Substitutions in a minibinder against a DUF2591 domain-containing protein

The target is a DUF2591 domain-containing protein from Morganellaceae.

Target sequence: MNKYTELSDFDINKKVFILNCKDDCIQYKDIKQRTGSLNLFKRQLKASIKYDNEETWEETEWIDFFGHAMAMSLVETNKIAISYVDGIWQCGSGWNVAEDKKLTRAICLAYLLMKDAENEKV

Starting binder sequence, the first template: SREPVEISYEVLRDAFAVYEKMERALENGDLREFGRLLDRLSRERAKTEDQRIFYQHLTEEWRKILAQ

Backbone model:
Amino acid sequence: MNKYTELSDFDINKKVFILNCKDDCIQYKDIKQRTGSLNLFKRQLKASIKYDNEETWEETEWIDFFGHAMAMSLVETNKIAISYVDGIWQCGSGWNVAEDKKLTRAICLAYLLMKDAENEKV
Amino acid sequence: SREPVEISYEVLRDAFAVYEKMERALENGDLREFGRLLDRLSRERAKTEDQRIFYQHLTEEWRKILAQ
Repeated sequence: MNKYTELSDFDINKKVFILNCKDDCIQYKDIKQRTGSLNLFKRQLKASIKYDNEETWEETEWIDFFGHAMAMSLVETNKIAISYVDGIWQCGSGWNVAEDKKLTRAICLAYLLMKDAENEKV
Repeated sequence: SREPVEISYEVLRDAFAVYEKMERALENGDLREFGRLLDRLSRERAKTEDQRIFYQHLTEEWRKILAQ
């Protein structure tokens, strides 16, 4: 029962972005959703960011953790296990397993579960 | 009774490198190039039958996305 399963791809992308910024000591503001008719565009975001050791805010390129380069970075950095069974992707391990028909969505969901577990006090 | 098949990072990374090119083609509206890359992924990069089946499943995911 994953609390993230009913969120849009954009909302998941945004949550991953925010957590990734926290991990990399990046401040963010002014998150914008990409316009367009295709889900490929609508899930993307752009933001203003500032690295902690810099004084200048800069606008990002379009950010898409559902994109294959960024999703692969999540997998390798966080050692997310990837399994396939009967049309369903299973990503993550232990208590932090997410399932989805879309591979990169399952990867992003597993990342969110992992970060929740790291931050959880209960 | 069916067991999940774990996917190695090597196989995944290899497929994802092609998928990035496919994403760029789609963003540029080049559906012919997208189709060529999709077909190439399913046929030319697989070295084993298991890899071919894996790439075919990933390739079908993209076709479903385009149909939406």

All structures and outcomes here are computed predictions, and none comes from an assay.

The first variant, with asparagine in place of binder Phe16 and glutamine in place of Tyr19, shows a loss of predicted affinity. In the template, these first-helix residues both touch target His68, and Phe16 also meets target Met72, Leu103, Thr104 and Ile107. The variant cannot be placed reliably. Polar amides may suit this largely nonpolar patch poorly, but their effects are not separated.

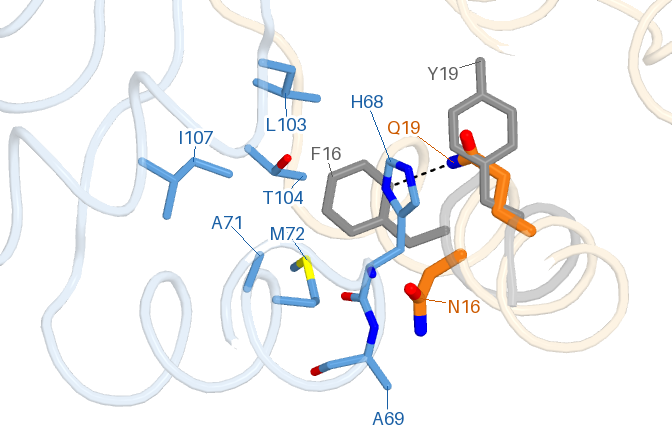
Asparagine and glutamine in place of binder Phe16 and Tyr19, near target His68, Met72 and Leu103, with old side chains gray, new ones orange and target residues blue. Throughout, dashed lines are the polar contacts of just the one model drawn; the text follows the consensus of the predictions, so the two can differ.

The variant with tyrosine in place of Pro4 and glutamate in place of Leu12 is predicted to bind far less strongly. Binder Pro4, in the N-terminal loop, normally rests on target Val85, and Leu12, in the first helix, on target Met72 and Val75. No dependable binding mode remains. Charge against nonpolar side chains is a plausible cause, although the loop substitution may contribute.

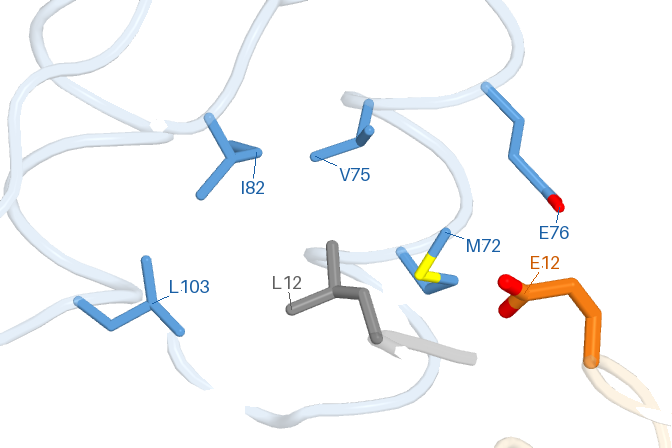
Glutamate in place of binder Leu12, overlaid on the template's pose near target Met72 and Val75.

With alanine in place of Phe16, the binder is predicted to perform on par with the template. Alanine makes no lasting contact, but binder His57 now reaches target Leu103 and binder Leu58 reaches target His68, which may compensate for the missing ring. The template keeps Phe16.

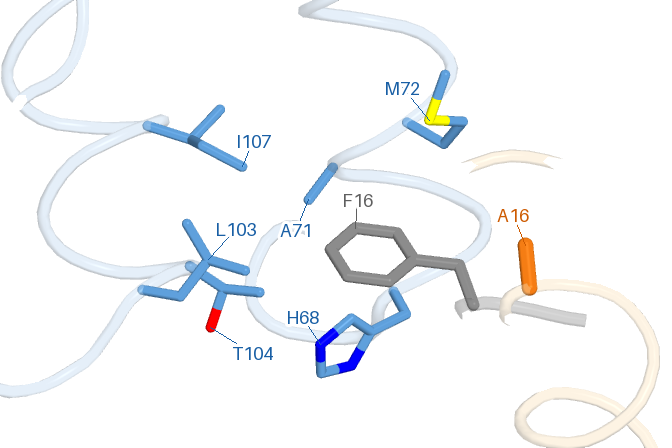
Alanine in place of binder Phe16, near target His68, Met72 and Leu103.

For valine in place of Glu6, binding is expected to be stronger than the template's. Both side chains only graze target Ile82 and Ser83, so contacts do not explain the gain. Valine favors an extended backbone and might steady this loop, whose neighboring residues pair with a target strand. This variant becomes the template.

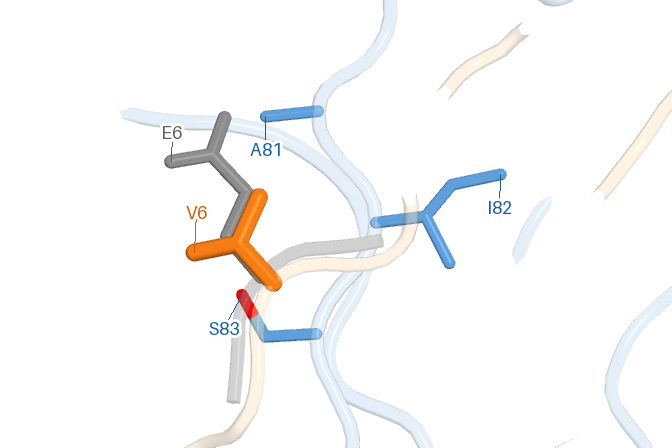
Valine in place of binder Glu6, beside target Ile82 and Ser83.

The variant with glutamate in place of Tyr9 and glutamine in place of Tyr19 performs worse than the template in the predictions. Binder Tyr9, in the first helix, lies against target Met72 and Val75 and hydrogen-bonds to the backbone of target Ile80. Glutamate keeps only the Met72 contact and sits near target Glu76, suggesting repulsion. Binder Gln19 still touches target His68 but may share responsibility, and binder Glu23 loses its salt bridge to target Arg43.

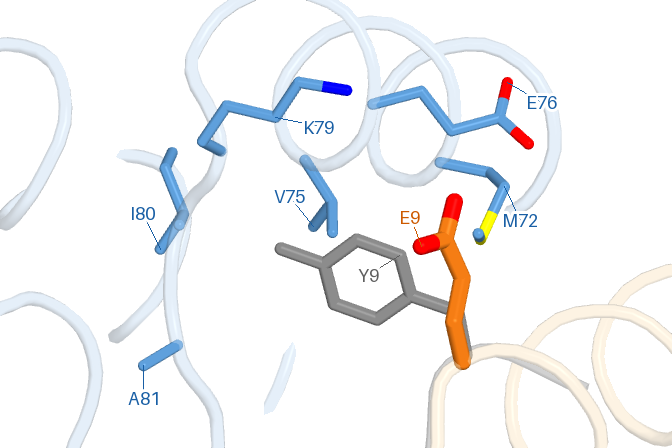
Glutamate in place of binder Tyr9, near target Met72, Val75 and Glu76.

Serine in place of Tyr19 leaves predicted affinity about level. It keeps contact with target His68 and adds a hydrogen bond there, perhaps offsetting the loss of salt bridges from binder Arg13 and Glu23 to target Glu76 and Arg43, respectively. It is not carried forward.

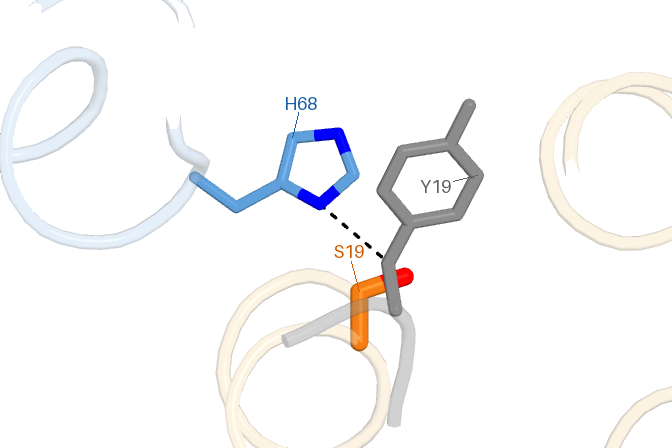
Serine in place of binder Tyr19, beside target His68.

The variant with glycine in place of Phe54 is expected to bind much less strongly. In the template, this third-helix residue presses against target Trp89 and Leu103, while the variant has no trustworthy bound arrangement. Glycine removes the hydrophobic side chain and may also loosen the helix.

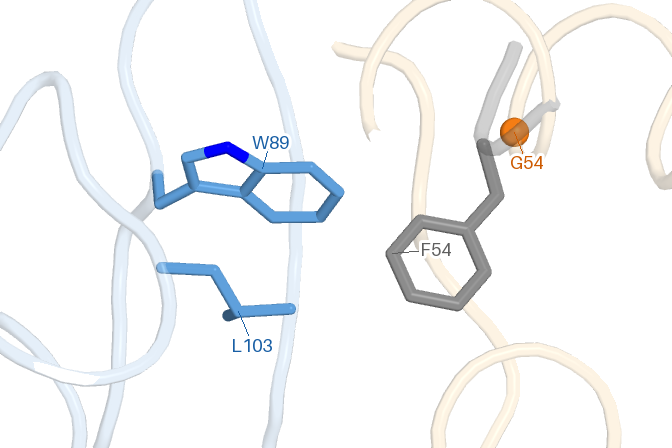
Glycine in place of binder Phe54, overlaid on the template's pose beside target Trp89 and Leu103.

With alanine in place of Val5, the binder is predicted to perform far worse than the template. Binder Val5 forms a main-chain hydrogen bond with target Tyr84, and the variant's placement is uncertain. Alanine could make the same bond, so that contact does not explain the loss. A branched side chain may help keep the loop extended.

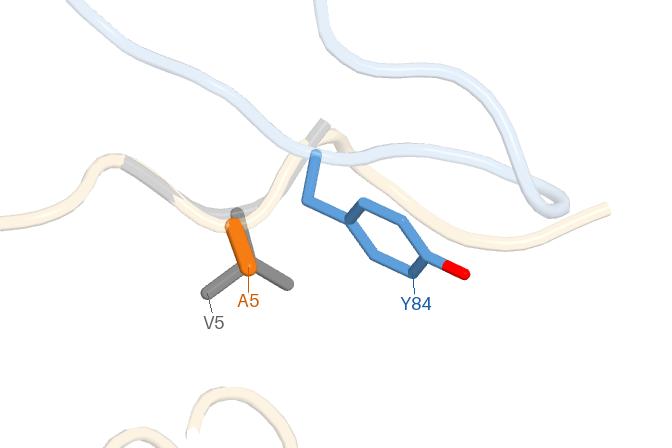
Alanine in place of binder Val5, beside target Tyr84.

For methionine in place of Arg13 together with tryptophan in place of His57, weaker binding is expected. Methionine, in the first helix, preserves contact with target Met72 but gives up the salt bridge to target Glu76. Tryptophan, in the third, touches target Trp89 and Leu103 but lacks histidine's hydrogen bond to Trp89. Binder Glu23 also loses a hydrogen bond to target His68. These polar losses may matter, though neither substitution is isolated.

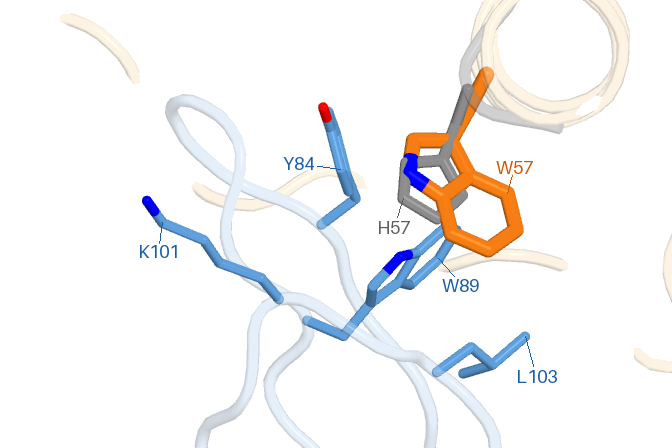
Tryptophan in place of binder His57, near target Tyr84, Trp89 and Leu103.

The variant with methionine in place of Phe54 performs far better than the template in the predictions. It meets the same target residues, Trp89 and Leu103, and its flexible chain may fit them better than a rigid ring. Binder Ile53 now also reaches Trp89, while binder Tyr9 leaves target Val75 and Ile80 to hydrogen-bond with target Glu76, which loses its salt bridge to binder Arg13. Met54 joins Val6 in the template.

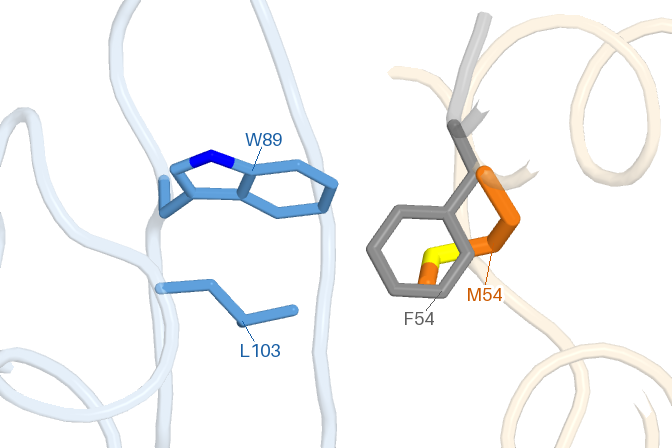
Methionine in place of binder Phe54, beside target Trp89 and Leu103.

Aspartate in place of Glu20 gives roughly unchanged predicted affinity. The first-helix glutamate touches target Ala69 and hydrogen-bonds to its backbone, whereas the shorter aspartate holds no persistent contact. Those interactions therefore seem to contribute little. The template is unchanged.

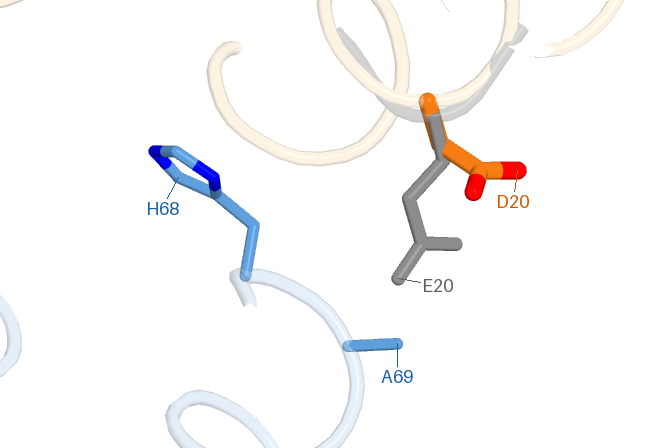
Aspartate in place of binder Glu20, near target His68 and Ala69.

The variant with lysine in place of Leu12 is predicted to bind far more weakly. Binder Leu12 nestles among target Met72, Val75 and Ile82, and with lysine no reliable complex emerges. Together with the earlier glutamate variant, this suggests a hydrophobic site that tolerates neither charge.

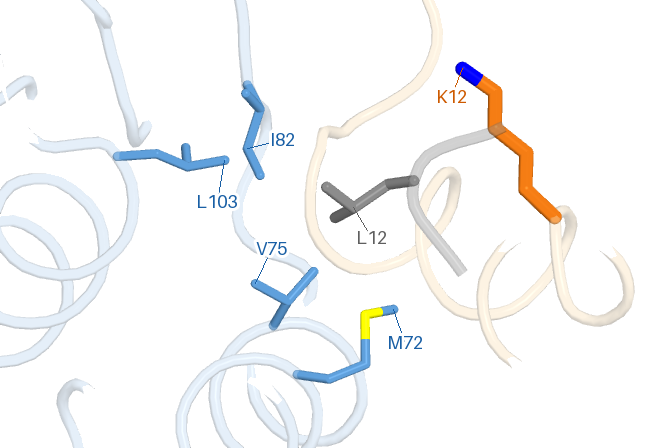
Lysine in place of binder Leu12, overlaid on the template's pose near target Met72, Val75 and Ile82.

With lysine in place of Phe16 and valine in place of His57, the binder is predicted to perform far worse. In the template, Phe16 covers target His68, Met72 and Leu103, and His57 meets target Trp89 and Leu103. The variant has no well-defined placement. Since alanine is tolerated at position 16, buried charge is a likelier problem than loss of the ring, but valine's share is unknown.

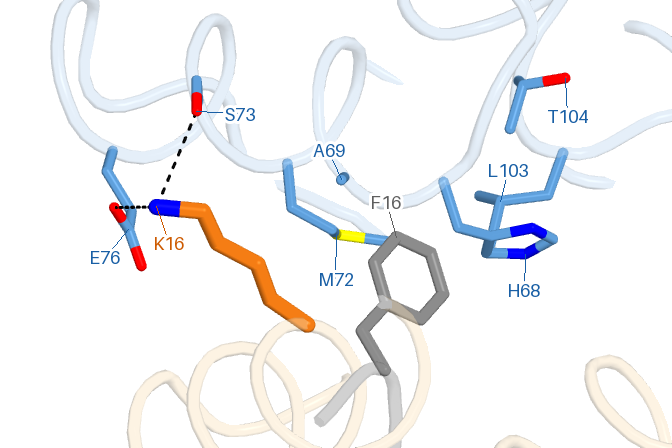
Lysine in place of binder Phe16, near target His68, Met72 and Leu103.

For glycine in place of Tyr19, stronger binding is expected. Glycine scarcely reaches target His68, on which tyrosine rests, but binder Phe16 regains target Thr104 and Ile107, and binder Glu23 meets target Gly67. Removing the side chain entirely may let the helix settle closer, although serine gives no gain on an earlier template. Gly19 is carried forward.

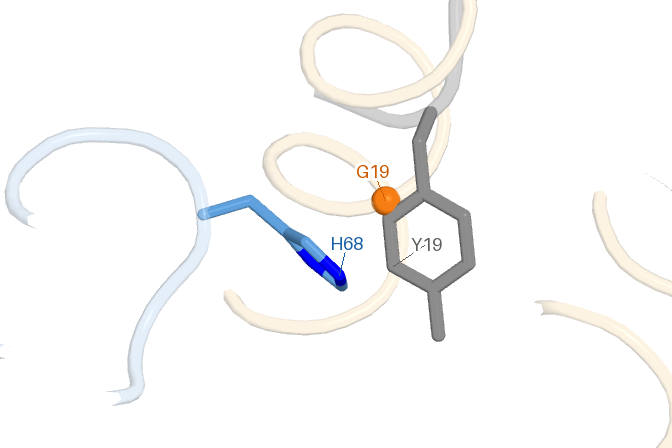
Glycine in place of binder Tyr19, beside target His68.

The variant with arginine in place of binder Gln68 performs on par with the template in the predictions. The C-terminal glutamine leans on target Leu38, while arginine finds no stable partner, suggesting that this contact is dispensable. Gln68 stays.

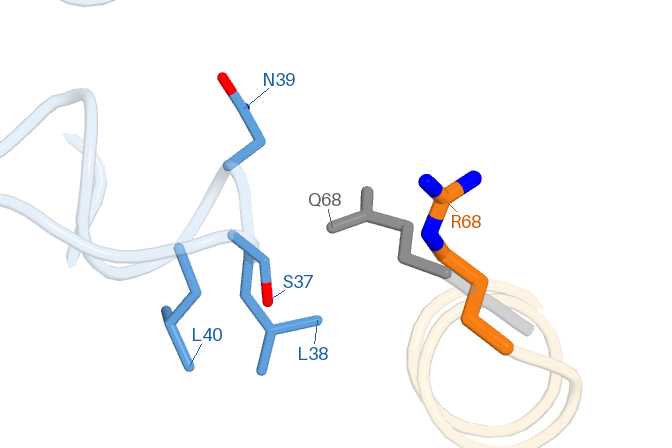
Arginine in place of binder Gln68, near target Leu38 and Asn39.

Valine in place of Arg13 leaves predicted affinity about the same. Both touch target Met72, and arginine has no salt bridge in this template, so its charge appears unnecessary here. The template retains Arg13.

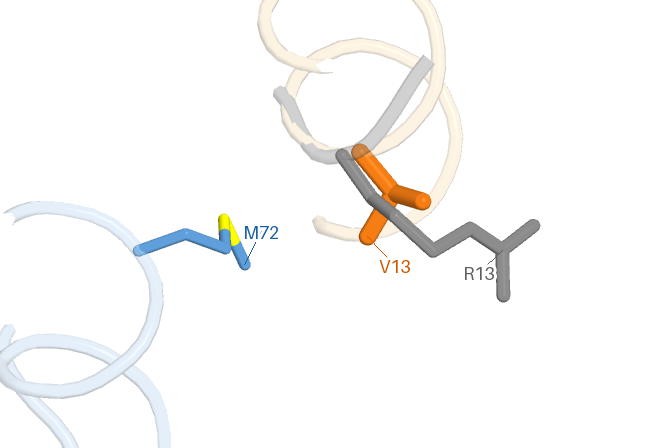
Valine in place of binder Arg13, beside target Met72.

The variant with aspartate in place of Glu20 and glycine in place of Trp62 is predicted to bind more strongly. Aspartate only skims target His68 and Ala69, loosening glutamate's contact with the latter. Glycine removes a third-helix ring that merely brushes target Leu40, and binder Phe16 gains contact with target Ala71. Aspartate alone is neutral on an earlier template, which points to Gly62 or the combination, but the contacts offer no clear mechanism. Both substitutions are kept.

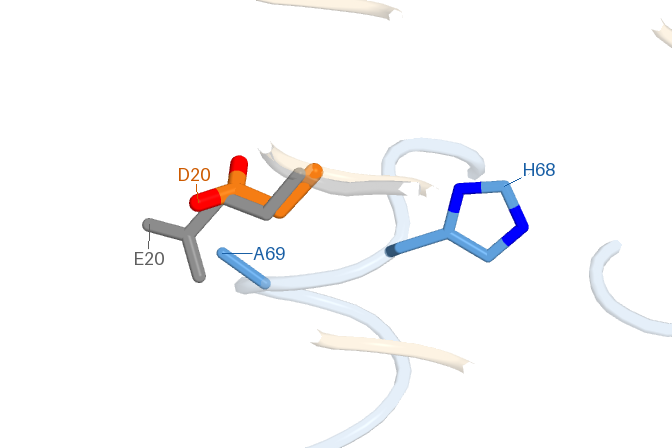
Aspartate in place of binder Glu20, with target His68 and Ala69.

This last variant, carrying Val6, Gly19, Asp20, Met54 and Gly62, is the best overall. Its interface is modelled with confidence, and its predicted binding is far better than the starting binder's.

Final sequence: SREPVVISYEVLRDAFAVGDKMERALENGDLREFGRLLDRLSRERAKTEDQRIMYQHLTEEGRKILAQ

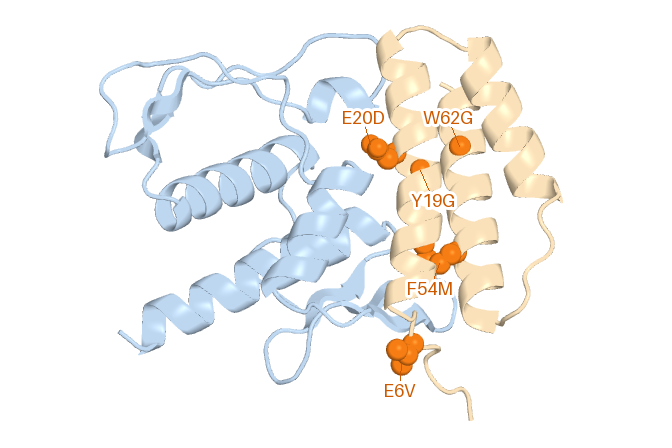
The whole final complex, with the target pale blue, the binder pale orange and side chains that differ from the start as orange spheres.

The predictions favor a binder that covers the target's nonpolar surface with leucine at position 12, against target Met72, Val75 and Ile82, and methionine at 54, against target Trp89 and Leu103. Binder Ile53 and His57 add contacts at Trp89, and binder Phe16 spreads across the adjoining patch, although alanine can stand in for it in the starting design. Valines at 5 and 6 are favored in the loop that pairs with the backbone of target Ile82 and Tyr84. Binder Tyr9 and Glu23 supply hydrogen bonds to target Glu76 and His68, respectively. Glycine is favored at 19, and also at 62 when paired with Asp20, while binder positions 13, 20 and 68 tolerate the single substitutions tried. The predictions disfavor charge at 12, glycine at 54 and alanine at 5. Less certainly, because they appear only in paired substitutions, glutamate at 9, asparagine or lysine at 16, glutamine at 19 and replacements for His57 are also disfavored.